# Nanobody substitutions against a CENP-V/GFA domain protein

The target is a CENP-V/GFA domain-containing protein from Hyphomicrobiales.

Target sequence: MLRGSCHCGAVKFEFRENPEWLTECNCSACRRYGTIWAHGSPRNVTIEKAPDATFTYVWGDKMIAFHTCKTCGNTTHWSDLDEDYDRMAVNTRLVPFEDVKDIPIRHLDGADTGQFLD

Starting nanobody: EVQLVESGGGLVQPGGSLRLSCAASGFTIDEYVVSWVRQAPGKGLEWIGRISVRGRTRYNPSLKSLVTISRDNSKNTLYLQMNSLRAEDTATYYCARYSYAGFRSRNELAGLDYWGQGTTVTVSS

Backbone model:
Amino acid sequence: MLRGSCHCGAVKFEFRENPEWLTECNCSACRRYGTIWAHGSPRNVTIEKAPDATFTYVWGDKMIAFHTCKTCGNTTHWSDLDEDYDRMAVNTRLVPFEDVKDIPIRHLDGADTGQFLD
Amino acid sequence: EVQLVESGGGLVQPGGSLRLSCAASGFTIDEYVVSWVRQAPGKGLEWIGRISVRGRTRYNPSLKSLVTISRDNSKNTLYLQMNSLRAEDTATYYCARYSYAGFRSRNELAGLDYWGQGTTVTVSS
Repeated sequence: MLRGSCHCGAVKFEFRENPEWLTECNCSACRRYGTIWAHGSPRNVTIEKAPDATFTYVWGDKMIAFHTCKTCGNTTHWSDLDEDYDRMAVNTRLVPFEDVKDIPIRHLDGADTGQFLD
Repeated sequence: EVQLVESGGGLVQPGGSLRLSCAASGFTIDEYVVSWVRQAPGKGLEWIGRISVRGRTRYNPSLKSLVTISRDNSKNTLYLQMNSLRAEDTATYYCARYSYAGFRSRNELAGLDYWGQGTTVTVSS
């Protein structure tokens, strides 16, 4: 289980899975956000926030929405815009380092091939 | 550990029908989006359709009237029913699973991380 929050605390999450790896994507949006994702199902993730605490950003093929805290600017998670896919990710940069330091990071080439580089 | 195994292929006469099966192991079939894909000899991959976690189906518009996707969660198995088969339906048929961590785009073939070995269907008189 991983627990994280944005810097100001307005958005908190609980990721109730034990990820085998974390993902660093090099696509245009992800590299600018500087995020490291733990991917999972929304059924195993709780997002705690006021309804209007975040704004969303949709880009590219418009497959996912990035969620960002309106107060402190941290990007906390993304959600799939197609409910058929039942998937999301949380930004593990917002999790205490000691809780993620031993989880391998794989590098996804989202900018070009869509494949993991390692 | 994750495996998809297609079966039910073979030789069939034009106008006939065939049901293909895709047995899943190492995961529960209704926890992932799963697609059927085919490749005719000398051609590229053609997406047939998919079934969502909640059971909603989507089809390639050019094949929609000819195919039906279903699943039986008690058998952890996905099915493809094909009707009114023609020579152009001769192909290797695959089932493939979408990844939670995979890249997804408007290309329905993107983000498929585990593929079966395929089952061959030949439509010939």

The nanobody's CDR2 loop faces an acidic stretch, target D82, E83 and D84, while binder V33, R50 and Y98 gather around target Y85. CDR3 reaches further, meeting target H39, D61, M63, R87 and F116, among others.

All structures and binding effects here come from computation, not laboratory measurement. Numbering runs sequentially along each chain rather than following an antibody scheme, and residues belong to the binder unless marked as the target's. Each round starts from the parent, the best design so far.

## Round 1: V33->I, R50->K, R54->I

Is this variant worth making for tighter binding?

Result: No, it is predicted to bind worse. K50 hydrogen-bonds to target Y85 but loses the salt bridges R50 makes with target D82 and D84. I33 keeps its Y85 contact, and position 54 stays peripheral. The lost bridges may matter most, although R58 picks up target D82.

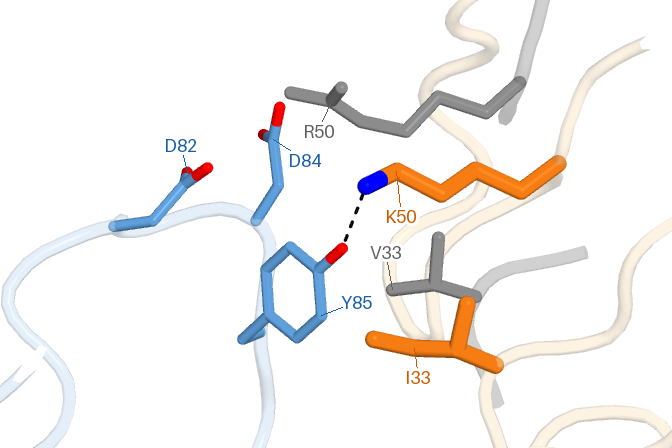
R50->K and V33->I beside target D82, D84 and Y85, with old side chains gray, new ones orange and target residues blue. Throughout, dashed lines are the polar contacts of just the one model drawn; a bond that most other predictions lack is treated as absent in the text.

## Round 2: V33->E, Y100->T, R104->N

Are these substitutions bad news for binding?

Result: Yes, predicted binding weakens. The smaller T100 gives up target G40, S41 and R43, neutral N104 loses the salt bridge to target D80, and E33 adds a hydrogen bond to the target's D86 backbone. The pose shifts and R50 loses its bridges, so no single cause stands out.

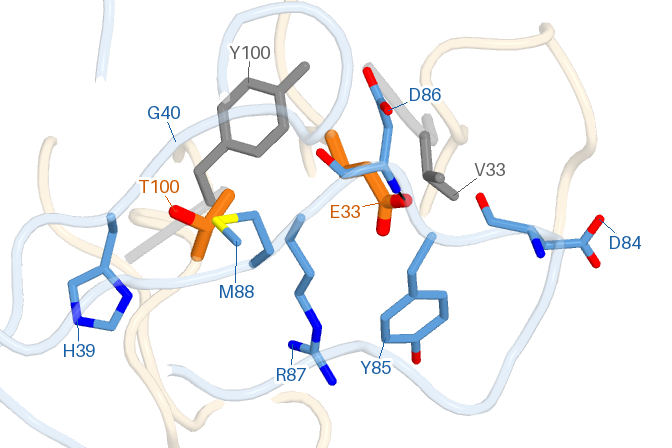
Y100->T and V33->E near target H39, G40, Y85, D86 and R87.

## Round 3: V53->Y, R104->M

True or false: this pair binds less well than the parent.

Result: True, and by a large predicted margin. In the parent, V53 rests against target D86 and R104 pairs with target D80. The variant cannot be placed reliably, so its contacts offer no explanation.

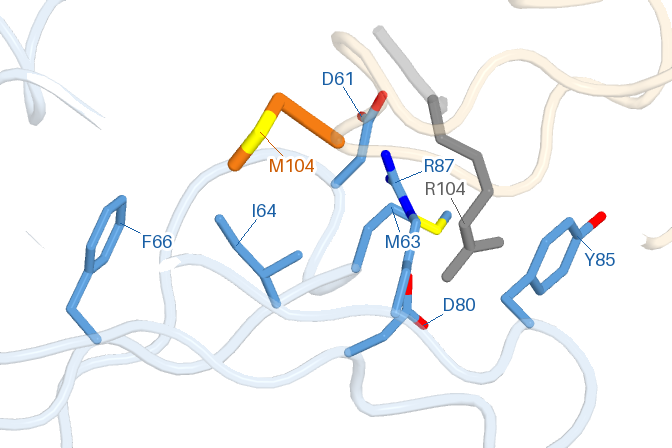
R104->M, with the variant laid onto the parent's pose, near target M63, D80, Y85 and R87.

## Round 4: R104->V

Is R104->V worth synthesizing?

Result: No, modelled binding is worse. Valine touches target I64 and R87 but loses the salt bridge to target D80 and the hydrogen bond to the target's M63 backbone. Y100 and G102 also lose backbone bonds to target R87, suggesting that arginine supports the loop in this parent.

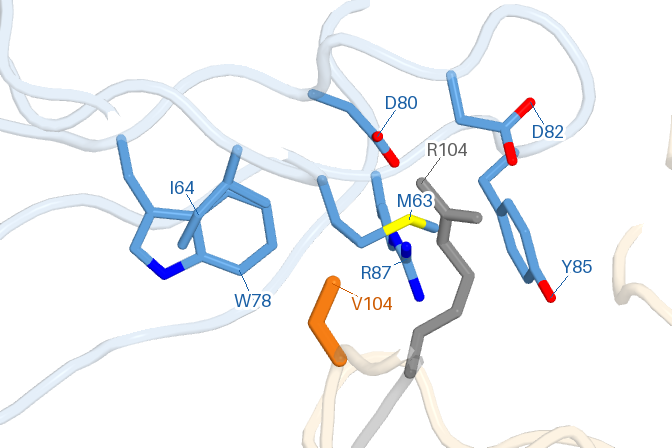
R104->V among target M63, I64, D80 and R87.

## Round 5: R106->Y

Does R106->Y spell trouble for binding?

Result: Yes, binding is expected to fall. Binder R106 lies against target D61 and M63, where a flexible, positive side chain plausibly suits the nearby acid. The tyrosine variant has no dependable pose to confirm that reading.

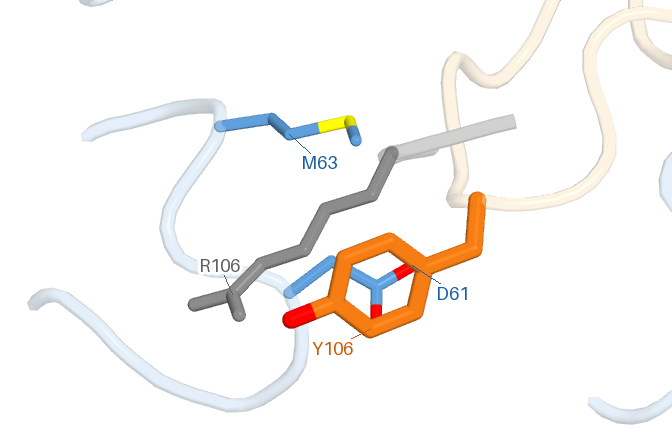
R106->Y beside target D61 and M63.

## Round 6: E108->D

True or false: E108->D loosens the binder's hold.

Result: True, according to the prediction. E108 only grazes target Y85, and the shorter aspartate makes no lasting target contact. So small a contact change does not explain the decline.

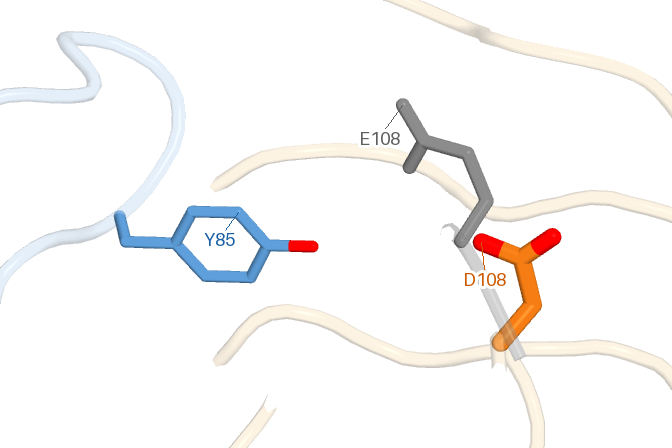
E108->D near target Y85.

## Round 7: Y100->R

If tighter binding is the goal, is Y100->R worth making?

Result: Yes, it is predicted to bind better and becomes the parent. Arginine keeps tyrosine's packing against target G40, S41 and R87, and adds a salt bridge to target D86 and a hydrogen bond to that residue's backbone. These gains apparently outweigh trading a hydrogen bond to target R43 for a nearby like charge. CDR2 also rearranges its bonds to the acidic stretch.

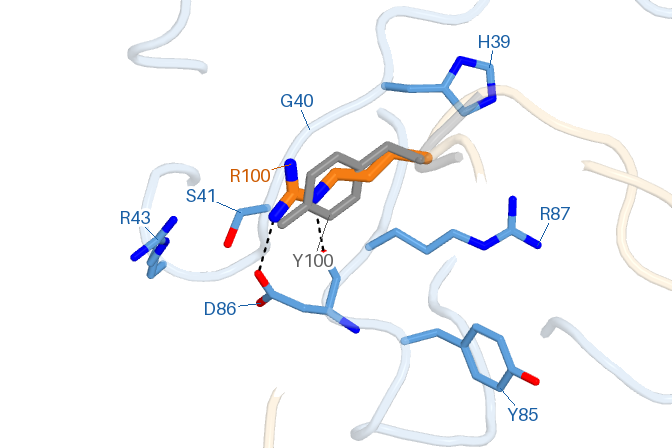
Y100->R among target G40, S41, R43, D86 and R87.

## Round 8: S52->Y, R104->M

Is this pair bad news for binding?

Result: Yes, computed binding is weaker. Y52 adds contact with target Y85, while M104 trades arginine's contacts, including the target D80 bridge, for target I64. The pose shifts, and R50 and R58 both lose their bridges to target D82. The new packing may not repay those losses.

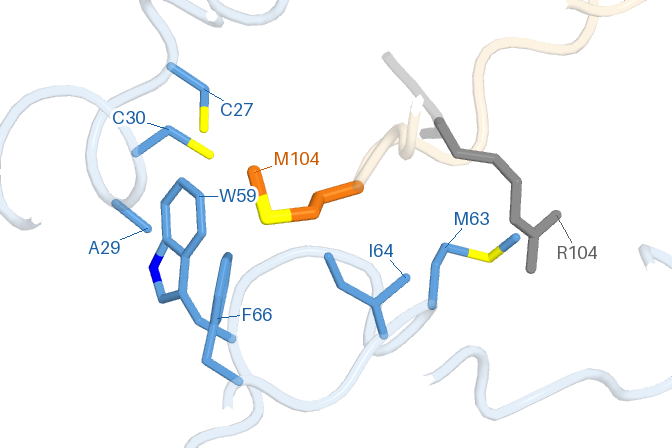
R104->M, with the parent laid onto the new pose, near target C27, W59, I64 and F66.

## Round 9: V33->F, V53->S, R58->H

True or false: these substitutions weaken binding.

Result: True, predicted binding drops sharply. The parent's V33, V53 and R58 all engage the target loop from D82 to D86. Crowding or a lost salt bridge could contribute, but the variant's placement is too uncertain to tell.

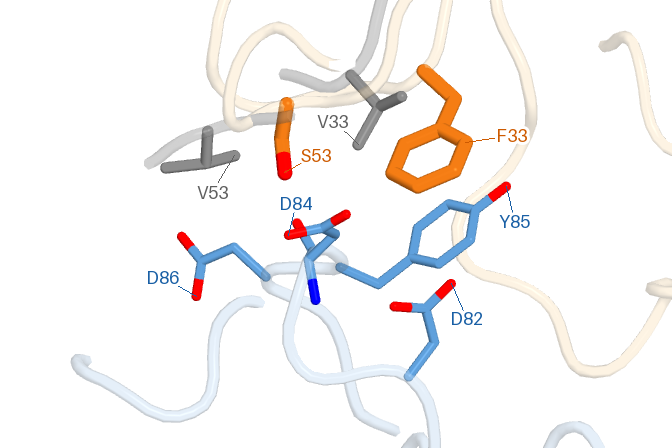
V33->F and V53->S beside target D82, D84, Y85 and D86.

## Round 10: R50->F

Does R50->F merit synthesis as a route to tighter binding?

Result: Probably not; predicted binding is about the same, and the parent stays. Phenylalanine replaces a salt bridge to target D82 and a hydrogen bond to target Y85 with packing on target D84 and Y85. R58 gains a bridge to target D84, which may help compensate.

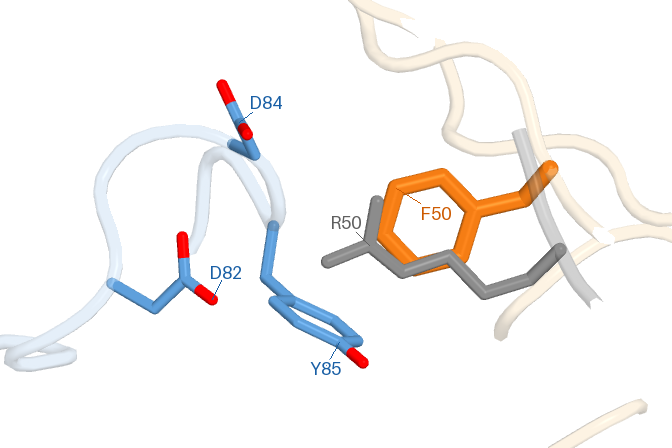
R50->F beside target D82, D84 and Y85.

## Round 11: F103->I, S105->R

Do these two substitutions spell trouble?

Result: No, predicted binding improves, and both carry forward. I103 keeps phenylalanine's contacts with target L108, G110 and G114. Where S105 rests on target D61, R105 brushes several target residues, including D61 and D112. Its charge may suit those acids, but neither substitution is tested alone.

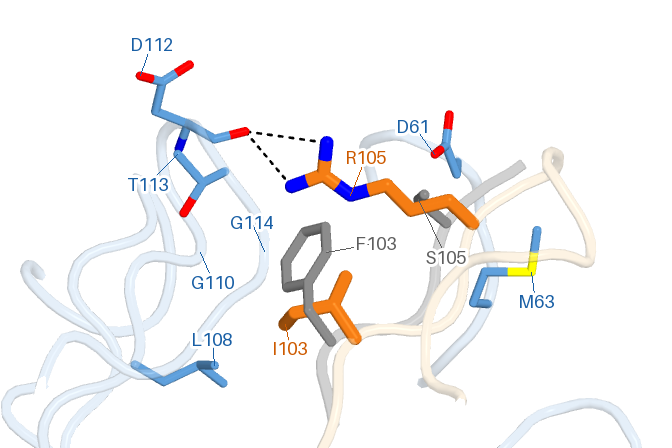
F103->I and S105->R near target D61, L108, G110, D112 and G114.

## Round 12: V33->Q, R58->H, R100->N

True or false: this variant falls short of the parent.

Result: True, it is predicted to bind far worse, and no reliable pose emerges. Asparagine cannot reproduce the R100 salt bridge to target D86. That is one possible cause, alongside changing V33 at target Y85 and the lightly engaged R58.

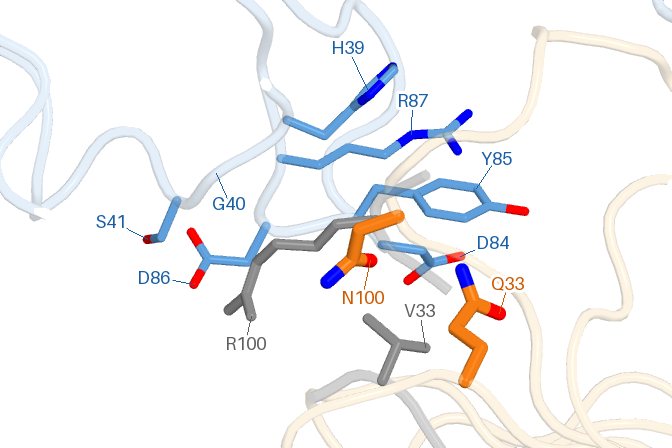
R100->N and V33->Q near target G40, S41, Y85, D86 and R87.

## Round 13: T28->P, Y98->V, R104->V

Is this combination worth synthesizing?

Result: Yes, modelled binding is better, making this the parent. The pose shifts. V104 gives up the target D80 bridge, settles against target C27, W59, I64 and F66, and forms a backbone hydrogen bond with target D61. V98 still touches target Y85, and position 28 remains off the interface.

R104->V alone lowers predicted binding in round 4, so context seems decisive. Perhaps the smaller V98 or the earlier substitutions let valine reach this hydrophobic patch.

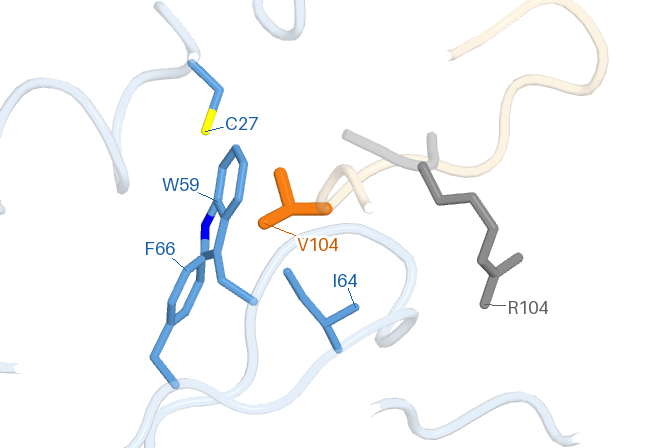
R104->V, with the previous parent laid onto the new pose, among target C27, W59, I64 and F66.

## Round 14: R54->K, R105->I, D113->F

Is this trio bad news for binding?

Result: Yes, the predicted loss is large. I105 lacks arginine's packing on target W59. F113 still touches target W21 but loses target F116 and a backbone hydrogen bond to target R106. Position 54 is marginal before and after, so the CDR3 changes seem the likelier causes.

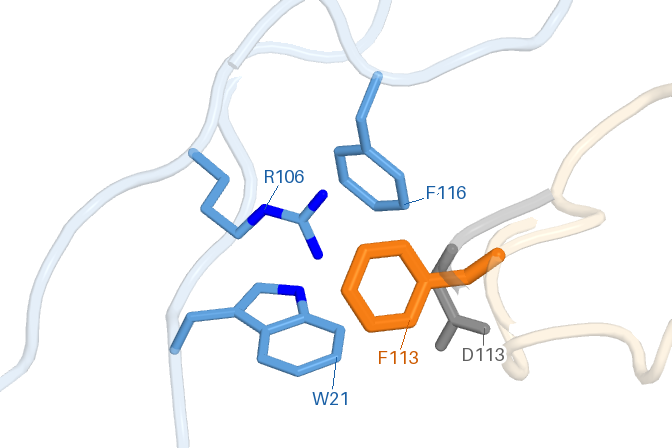
D113->F beside target W21, R106 and F116.

## Round 15: V98->W

True or false: V98->W binds less well than the parent.

Result: True, predicted binding is much weaker. V98 sits against target Y85, where tryptophan may be too bulky for the shifted pose. Tyrosine fits here in earlier parents, however, and the variant yields no trustworthy structure to settle the matter.

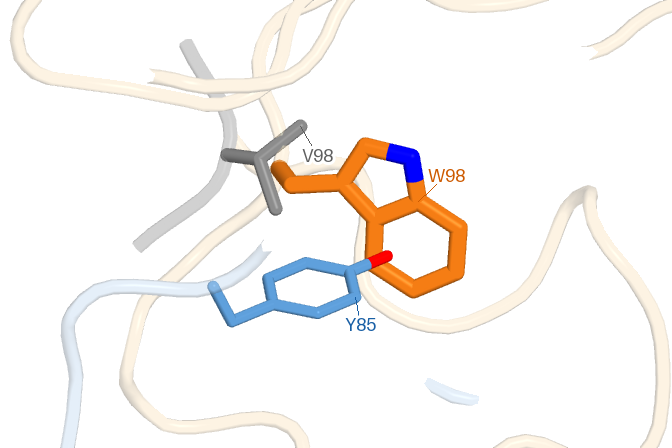
V98->W beside target Y85.

## Round 16: R105->P, R106->Y

Is this pair worth making?

Result: No, it is expected to bind far worse. P105 loses target W59, while Y106 loses target M63 and the backbone bond to target D61. Neighboring V104 also loses target C27 and its own bond to target D61. Proline may distort the loop, though R106->Y alone is already unfavorable in round 5.

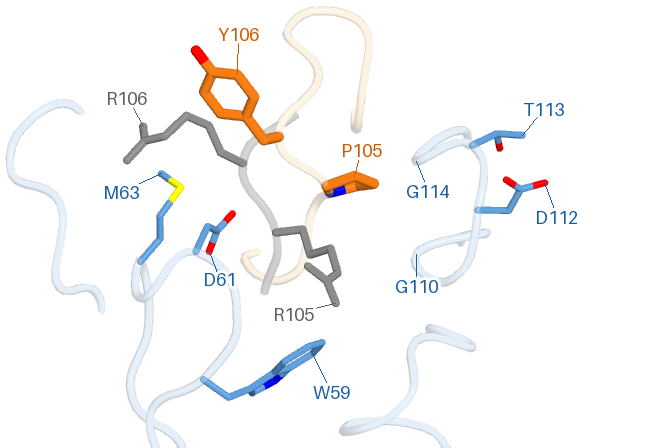
R105->P and R106->Y near target W59, D61 and M63.

## The final design and what the target wants

The best design comes from round 13 and is predicted to bind far better than the start. It carries T28->P, Y98->V, Y100->R, F103->I, R104->V and S105->R.

Final sequence: EVQLVESGGGLVQPGGSLRLSCAASGFPIDEYVVSWVRQAPGKGLEWIGRISVRGRTRYNPSLKSLVTISRDNSKNTLYLQMNSLRAEDTATYYCARVSRAGIVRRNELAGLDYWGQGTTVTVSS

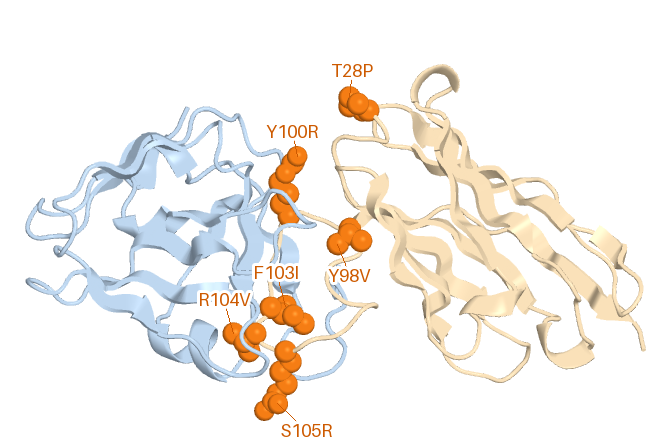
The final complex, with the target pale blue, the binder pale orange and side chains that differ from the start as orange spheres.

The predictions favor an interface carried mainly by CDR3. The clearest preference is arginine at 100, long enough to pack along target G40 and S41 while pairing with target D86. Aliphatic residues fit at 103, against target L108, and at 104, against target C27, W59, I64 and F66. Both succeed only in combinations, and in the earlier pose arginine is favored at 104.

The favored design also keeps arginines at 105 and 106 beside target W59 and D61, and aspartate at 113 near target W21 and R106. Compact valines at 33 and 98 meet target Y85. R50 and R56 pair with target D84, although phenylalanine is tolerated at 50 in an earlier parent.

The predictions argue against tryptophan at 98, tyrosine at 106 and aspartate at 108. Less certainly, because they appear only alongside other substitutions, they also disfavor short polar residues at 100, methionine at 104, and proline or isoleucine at 105.